# Reading an antibody interface on SSC5D

An aspartate in an acidic loop of the target, approached by both an asparagine and an arginine of the starting antibody, was the landmark of this site. The target was the SRCR domain of mouse SSC5D, a soluble scavenger receptor cysteine-rich protein, and the binder was an antibody Fv. All structures and binding outcomes here were computed, and none was checked by experiment.

Target sequence: VRLADGPNRCAGRLEVWHAGLWGTVCDDSWDIRDATVACWELGCGKVRPRVGKTHYGPGTGPIWLDDMGCKGSEMSLSDCPSGAWGKHNCDHEEDVVLTCT

Starting design: VH: QVQLVQSGAEVKKPGASVKVSCKAFGYTFRYKLIHWVRQAPGQGLEWVGWINPRSGRTRYAQKFQGRVTMTRDTSISTAYMELSRLRSDDTAVYYCARMSDNVEGPFDSWGQGTMVTVSS VL: DIQMTQSPSSVSASVGDRVTIACQASQYIDLVLNWYQQRPGKAPQLLIYAADNLESGVPSRFSGSGSGTDFTLTINSLQPEDFATYYCQQYDNKTATFGGGTKLEIK

In silico complex, binder last:
Amino acid sequence: VRLADGPNRCAGRLEVWHAGLWGTVCDDSWDIRDATVACWELGCGKVRPRVGKTHYGPGTGPIWLDDMGCKGSEMSLSDCPSGAWGKHNCDHEEDVVLTCT
Amino acid sequence: QVQLVQSGAEVKKPGASVKVSCKAFGYTFRYKLIHWVRQAPGQGLEWVGWINPRSGRTRYAQKFQGRVTMTRDTSISTAYMELSRLRSDDTAVYYCARMSDNVEGPFDSWGQGTMVTVSS
Amino acid sequence: DIQMTQSPSSVSASVGDRVTIACQASQYIDLVLNWYQQRPGKAPQLLIYAADNLESGVPSRFSGSGSGTDFTLTINSLQPEDFATYYCQQYDNKTATFGGGTKLEIK
Repeated sequence: VRLADGPNRCAGRLEVWHAGLWGTVCDDSWDIRDATVACWELGCGKVRPRVGKTHYGPGTGPIWLDDMGCKGSEMSLSDCPSGAWGKHNCDHEEDVVLTCT
Repeated sequence: QVQLVQSGAEVKKPGASVKVSCKAFGYTFRYKLIHWVRQAPGQGLEWVGWINPRSGRTRYAQKFQGRVTMTRDTSISTAYMELSRLRSDDTAVYYCARMSDNVEGPFDSWGQGTMVTVSS
Repeated sequence: DIQMTQSPSSVSASVGDRVTIACQASQYIDLVLNWYQQRPGKAPQLLIYAADNLESGVPSRFSGSGSGTDFTLTINSLQPEDFATYYCQQYDNKTATFGGGTKLEIK
């Protein structure tokens, strides 16, 4: 995973590597548990739950993940329940944005 | 300005169903979850569930699983909650609310409430 | 599921008093706790989000604090319009939970 187009490696648009391409994650039902796993996998500390309306621009690749269902203790986002890779009903205005400590 | 407008009061007999509507104004309806919360007379707030207007997916509180159905019509920016097999203890004001942010989960806009009365 | 316990269930206070309302979660919930005011006969209104951030238009006499499992709402210099019921709420694991509420009565 990576955070793209942000001020540092711990803030930005969330992207995941799959099938040779960086793709985004849809914010459909995204919550604090999902964000916690992402920040932890990145080695970026805790989630910053209130960052204001931060915009890092839409992604341009595929939308890889939707409907994340992390418990919050997983080692990576790929260990969390989700929809099938590439299956979504989203557009890039709905890409997950994440800020970690 | 964000506004949620709900359908009018309903009076029902036990065993019937009720369907409450919630029409959204002033924002892009498909981007924010719509939650339903009820309040029995003199009681606290009780979460019923949410619907994602984009996908139509839902999550219901365990207590209502099997009796509640939430739907939406995105062409008219309207969410619906239907509660079946009504009992007298379902008498409550039913609110819809928009959740502004999925991480923090605050309900920043609420409908005016719909009184549902269940009596013999 | 996370349970939210509010205390006290009711409080009587005078105009000008400082009032503190507590909310305790049954599990660790970082800073993702929200507070609502409900005046009689009205829908709830968001006061404070993410533990300590005032919603736009909320008077500065309201403040929130806490983390982990223990959270407080404080009203400094209570005003007559603050007569209401206050609820805490969290959203975790795709579900929301409200505290039982605290009714604030003005003496």

The prefixes H: and L: mark the binder's heavy and light chains, and residues without a prefix, including that aspartate, Asp28, belong to the target. Numbering is sequential along each chain. Each trial made one mutation in the running best, initially the starting design.

## The heavy chain along the acidic loop

In trial 1, H:S55P was predicted to leave binding about the same. Serine and proline alike only grazed Asp28 and Asn89 from CDR-H2. Neighbouring H:Arg54 stopped packing against Asp28, apparently at little cost, and the serine stayed.

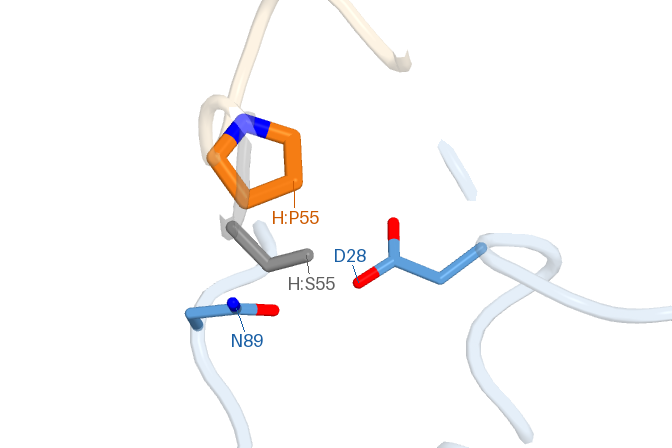
H:S55P beside Asp28 and Asn89, with the old side chain gray, the new one orange and target residues blue. In every panel, a dashed line is a polar contact in that particular model; the text goes by what most predictions agree on, which may be fewer bonds.

Trial 2, H:N102G, was predicted to boost binding greatly and became the running best. The CDR-H3 asparagine had rested against Trp30 and hydrogen-bonded to the backbone of Asp27 and Trp30, whereas glycine hardly reached Trp30 or Arg50. Elsewhere, H:Arg30 gained a hydrogen bond to the Asn89 backbone, H:Tyr31 met Asp91 and H:Leu33 settled against Asp28, while H:Asn52 and H:Arg54 lost some contacts. Removing the side chain may have let the heavy chain seat more comfortably.

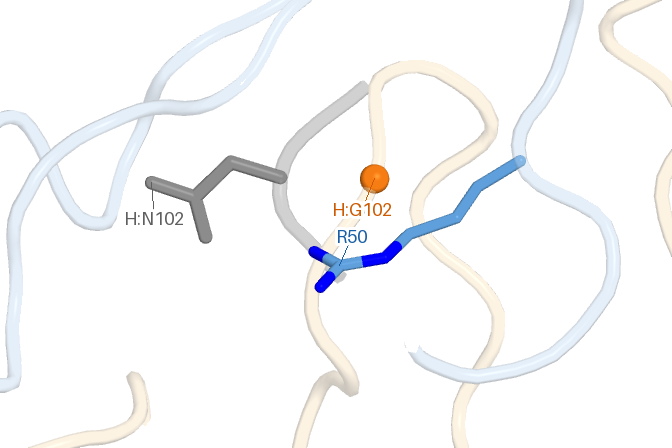
H:N102G near Arg50, with the old binder laid onto the new pose.

With H:L33Y, in trial 3, the design was predicted to bind far worse. Leucine in CDR-H1 had lain against Asp28 and Ser29. Tyrosine hydrogen-bonded to both, but H:Trp50 came away from Ser29, and the new contacts of H:Arg30 and H:Tyr31 disappeared. The ring was probably too large for the space, so added hydrogen bonds did not compensate.

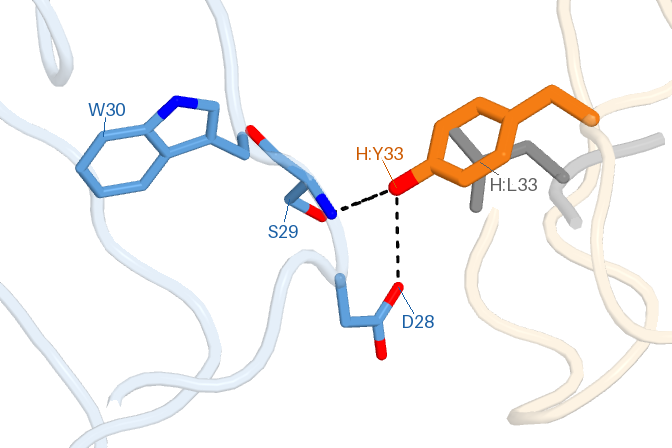
H:L33Y with Asp28, Ser29 and Trp30.

## Around Pro49 and Ile32

Trial 4 introduced L:A50L, which was predicted to diminish binding sharply. The CDR-L2 alanine had only brushed Pro49. Leucine packed against it, but L:Leu31 lost its own contact with that proline, and hydrogen bonds from L:Tyr28 to Lys46 and from L:Tyr49 to the Gly52 backbone vanished. The extra bulk seemingly pushed its neighbours off the target.

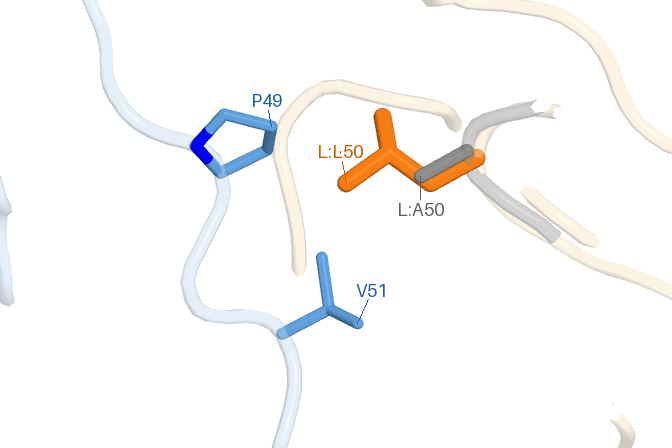
L:A50L beside Pro49 and Val51.

H:V103E, in trial 5, was predicted to be harmless but no real help. Glutamate kept the valine's packing against Asp31 and Ile32 and extended to Ala35 and Val47. It formed no salt bridge, so the cost of placing a charge among nonpolar groups may have cancelled the wider contact. Valine remained in CDR-H3.

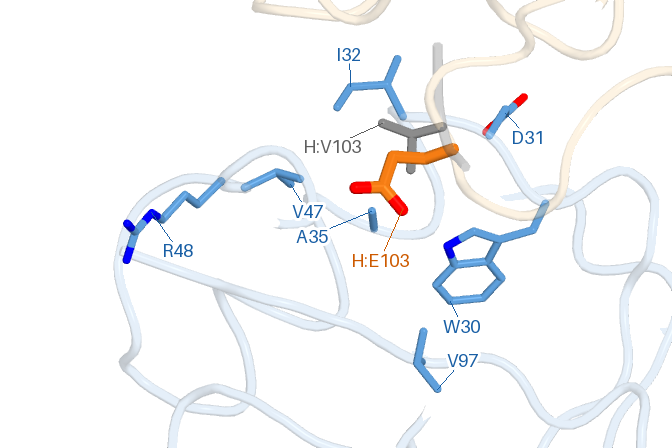
H:V103E among target residues including Asp31, Ile32, Ala35 and Val47.

## Asp28, Ser29 and the light-chain rim

The H:N52S variant of trial 6 was predicted to bind better and was carried forward. In the running best, this CDR-H2 asparagine had made only glancing contact with Asp28 and Asp67. Serine hydrogen-bonded to Asp28, and H:Arg57 gained salt bridges to Asp27 and Asp28, although L:Lys94 lost a hydrogen bond to Ser29. A short hydroxyl side chain plausibly met the carboxylate at a better distance than the amide had.

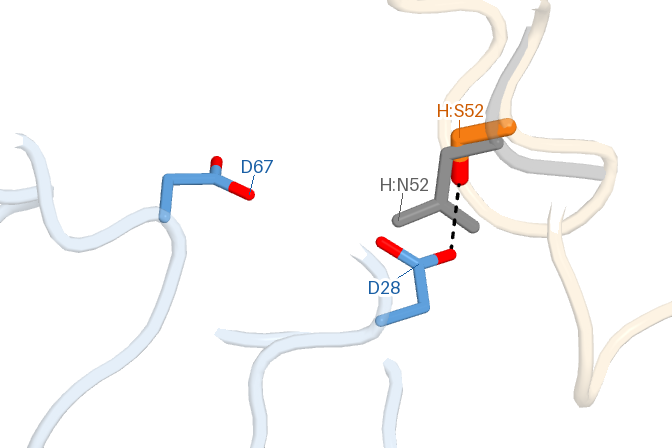
H:N52S with Asp28 and Asp67.

Predicted binding hardly moved with L:D30T in trial 7, and the mutation was not kept. Aspartate had skimmed Lys46 and Val47, and threonine skimmed Ile32 instead, suggesting a peripheral CDR-L1 position. The hydrogen bond from L:Tyr28 to Lys46 and the packing of H:Val103 against Val47 were lost without evident penalty.

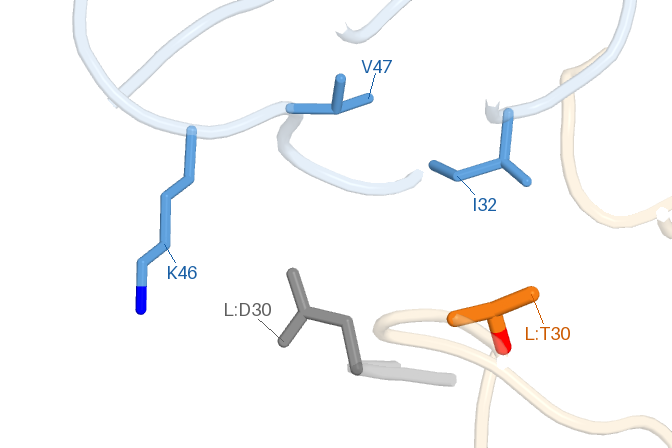
L:D30T near Ile32, Lys46 and Val47.

Trial 8, L:Y91W, was predicted to be neutral, leaving tyrosine in CDR-L3. Both rings lay against Asp31. Tryptophan added packing with Ser29 and exchanged a hydrogen bond to the Ser29 backbone for one to the Trp30 backbone. Either aromatic donor seemed able to do the job.

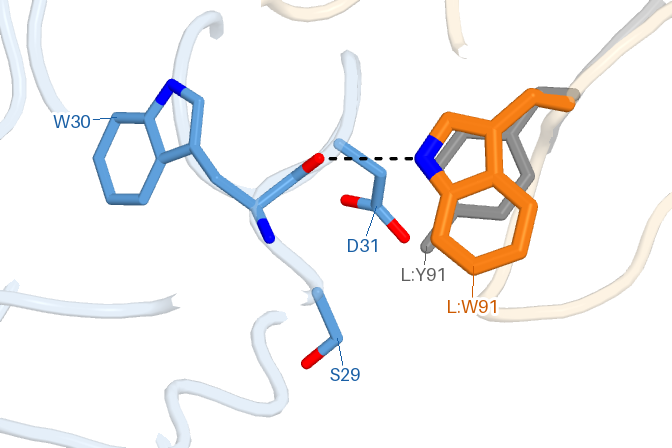
L:Y91W beside Ser29, Trp30 and Asp31.

In trial 9, H:L33Y, now alongside H:Ser52, was predicted to be very harmful. Tyrosine preserved the leucine's packing and added hydrogen bonds to Asp28 and the Ser29 backbone. Around it, salt bridges from H:Arg54 to Asp66 and from H:Arg57 to Asp27 broke, while H:Asp101 paired with Lys53. This rearrangement was again consistent with crowding.

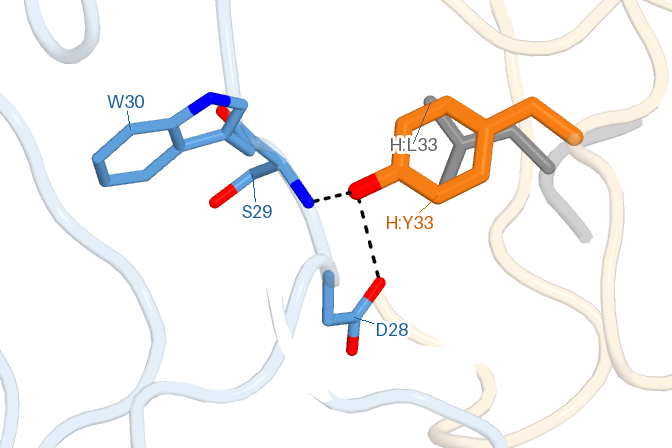
H:L33Y next to Asp28, Ser29 and Trp30.

L:N93D made little predicted difference in trial 10 and was left out. Either residue packed against Arg33 and used its backbone to hydrogen-bond to Asp31. Aspartate added a salt bridge to Arg33 but also brought negative charge close to Asp31, so attraction and repulsion may have balanced.

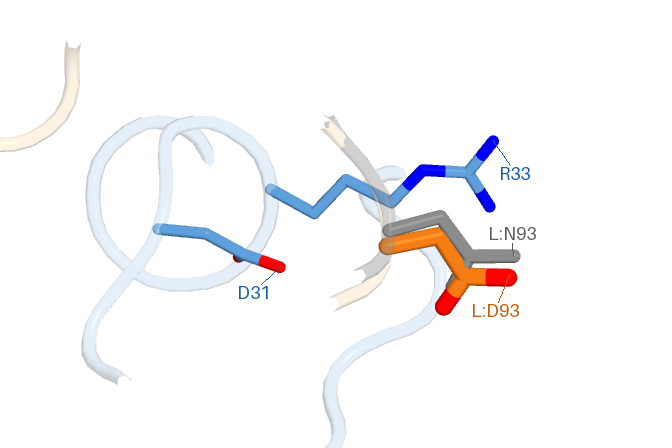
L:N93D with Asp31 and Arg33.

## The CDR1 loops and neighbouring CDR-H2

Trial 11 made L:Y28W, and the design was predicted to bind about as well as before. Tyrosine had hydrogen-bonded to Lys46, while tryptophan found no lasting contact. That bond was probably worth little, as is common where water can replace a partner. The running best was unchanged.

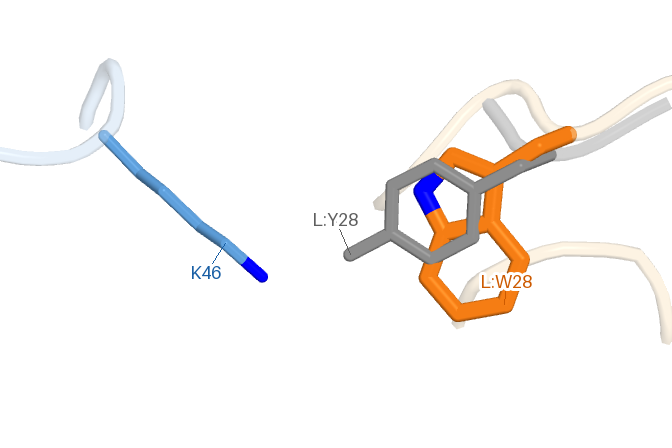
L:Y28W near Lys46.

H:L33Q, in trial 12, was predicted to diminish binding. Glutamine still packed against Asp28 and hydrogen-bonded to its backbone, but it gave up the leucine's contact with Ser29. H:Arg57 also lost its salt bridges to Asp27 and Asp28. Taken with tyrosine, this suggested that a compact, nonpolar fit mattered more here than hydrogen bonding, even opposite polar residues.

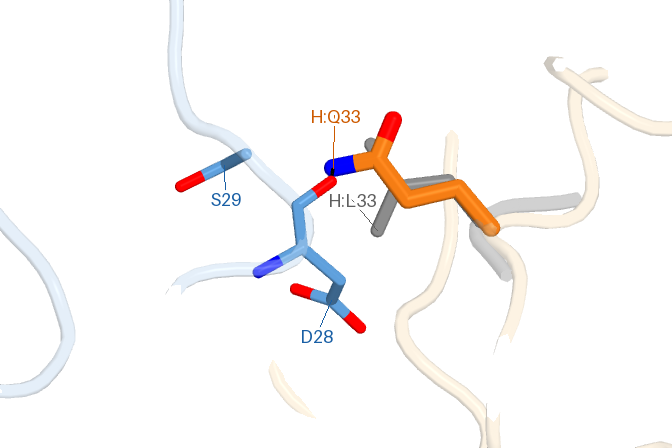
H:L33Q beside Asp28 and Ser29.

In trial 13, L:D30W was predicted to be harmless, with no gain to carry forward. Tryptophan leaned on Ile32, where aspartate had scarcely reached the target, and L:Tyr28 lost its hydrogen bond to Lys46. Similar results for an acid, a small alcohol and a large ring pointed to a tolerant position.

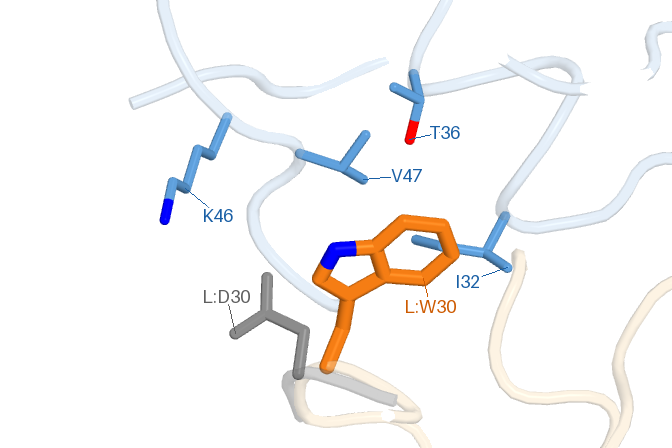
L:D30W with Ile32, Thr36, Lys46 and Val47.

Trial 14, H:Y31R, left predicted binding roughly level. Arginine replaced the tyrosine's hydrogen bond and packing at Asp91 with a salt bridge and still lay against Glu93 and Glu94. Positive charge suited this acidic patch, but H:Arg57 lost its salt bridges to Asp27 and Asp28, perhaps offsetting any benefit. Tyrosine was retained.

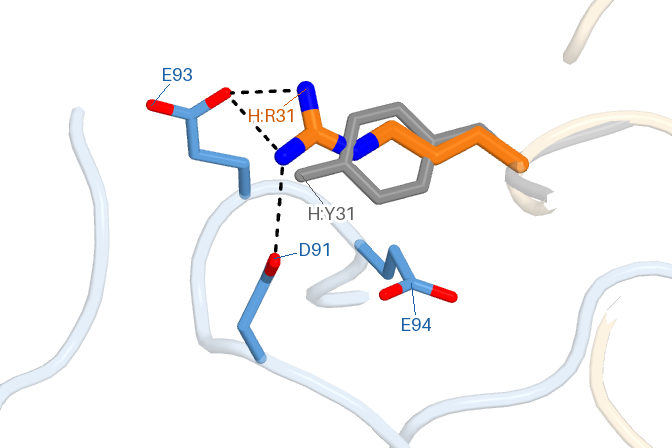
H:Y31R near Asp91, Glu93 and Glu94.

L:L31F, in trial 15, was predicted to be helpful and joined the running best. Leucine had packed only against Pro49, whereas phenylalanine spread over Ile32, Val47, Arg48 and Pro49. Its broad ring probably covered this largely nonpolar patch more fully. H:Asp101 also gained a salt bridge to Arg50. Those from H:Arg57 to Asp27 and Asp28 were lost, which suggested they were dispensable.

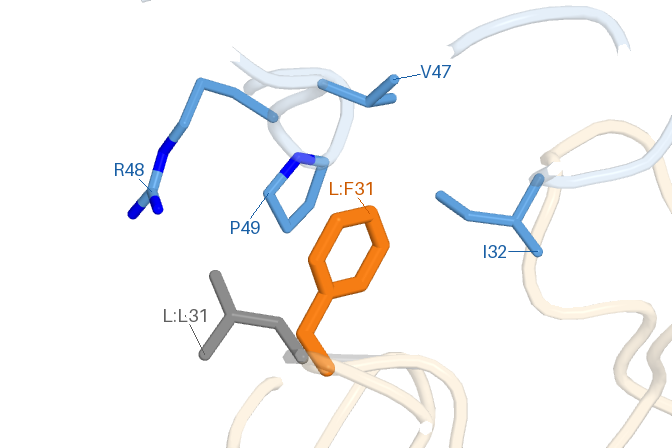
L:L31F with Ile32, Val47, Arg48 and Pro49.

Trial 16 placed H:L33Y in the design carrying L:Phe31, and the result was predicted to bind much worse. Tyrosine again kept the leucine's packing and hydrogen-bonded to Asp28 and the Ser29 backbone. However, H:Arg30 and L:Tyr91 lost hydrogen bonds to the target backbone, L:Lys94 lost its salt bridge to Asp27, and the like-charged H:Asp101 approached that aspartate. A penalty in three backgrounds implied a poor local fit.

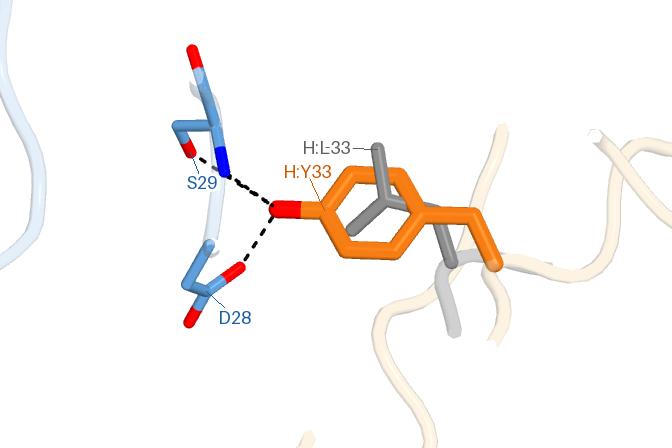
H:L33Y with Asp28 and Ser29.

H:W50Q was predicted to be harmful in trial 17. The CDR-H2 tryptophan had pressed against Ser29, which glutamine scarcely reached, and L:Tyr91 lost its hydrogen bond to the Ser29 backbone. The rigid indole may have supported this part of the loop in a way a flexible amide could not.

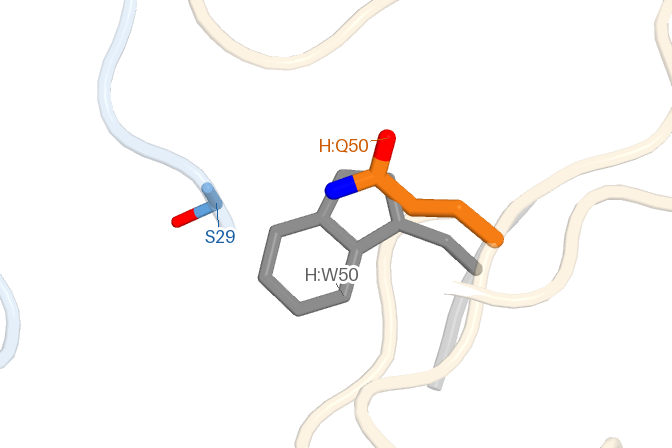
H:W50Q beside Ser29.

## The whole interface

The best design overall combined H:N102G, H:N52S and L:L31F. It was predicted to bind far better than the start, and its interface was modelled with confidence.

Final design: VH: QVQLVQSGAEVKKPGASVKVSCKAFGYTFRYKLIHWVRQAPGQGLEWVGWISPRSGRTRYAQKFQGRVTMTRDTSISTAYMELSRLRSDDTAVYYCARMSDGVEGPFDSWGQGTMVTVSS VL: DIQMTQSPSSVSASVGDRVTIACQASQYIDFVLNWYQQRPGKAPQLLIYAADNLESGVPSRFSGSGSGTDFTLTINSLQPEDFATYYCQQYDNKTATFGGGTKLEIK

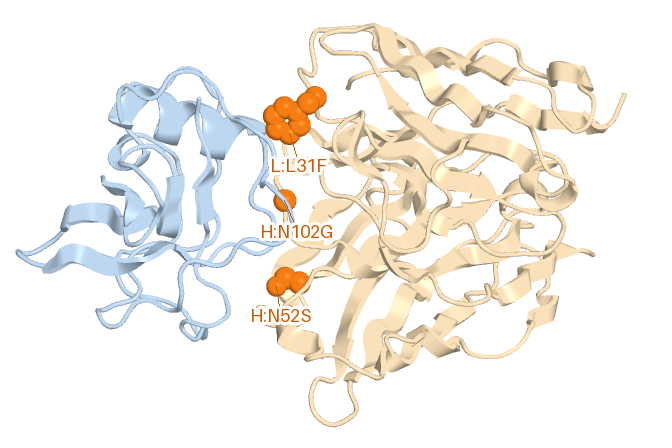
The final complex, with the target pale blue, the binder pale orange and side chains that differ from the start as orange spheres.

The predictions favored a binder that met the target's acidic loops with positive charge. H:Arg54 paired with Asp28, Asp66 and Glu94, H:Arg30 with Asp91 and Glu94, H:Arg57 with Asp67, and L:Lys94 with Asp27, Asp31 and the helical Asp34. In return, L:Asp92 and H:Asp101 met Arg33 and Arg50. These positions were never mutated, so their importance was inferred from contacts alone.

Within that charged frame, the predictions favored close fit: glycine at H:102, a small hydrogen-bond donor at H:52 facing Asp28, leucine at H:33 and tryptophan at H:50 against Ser29, and an aromatic ring at L:31 beside a small alanine at L:50 over Pro49. They tolerated the substitutions tried at H:31, H:55, H:103, L:28, L:30, L:91 and L:93. They disfavored longer, polar side chains at H:33, added bulk at L:50 and loss of the ring at H:50.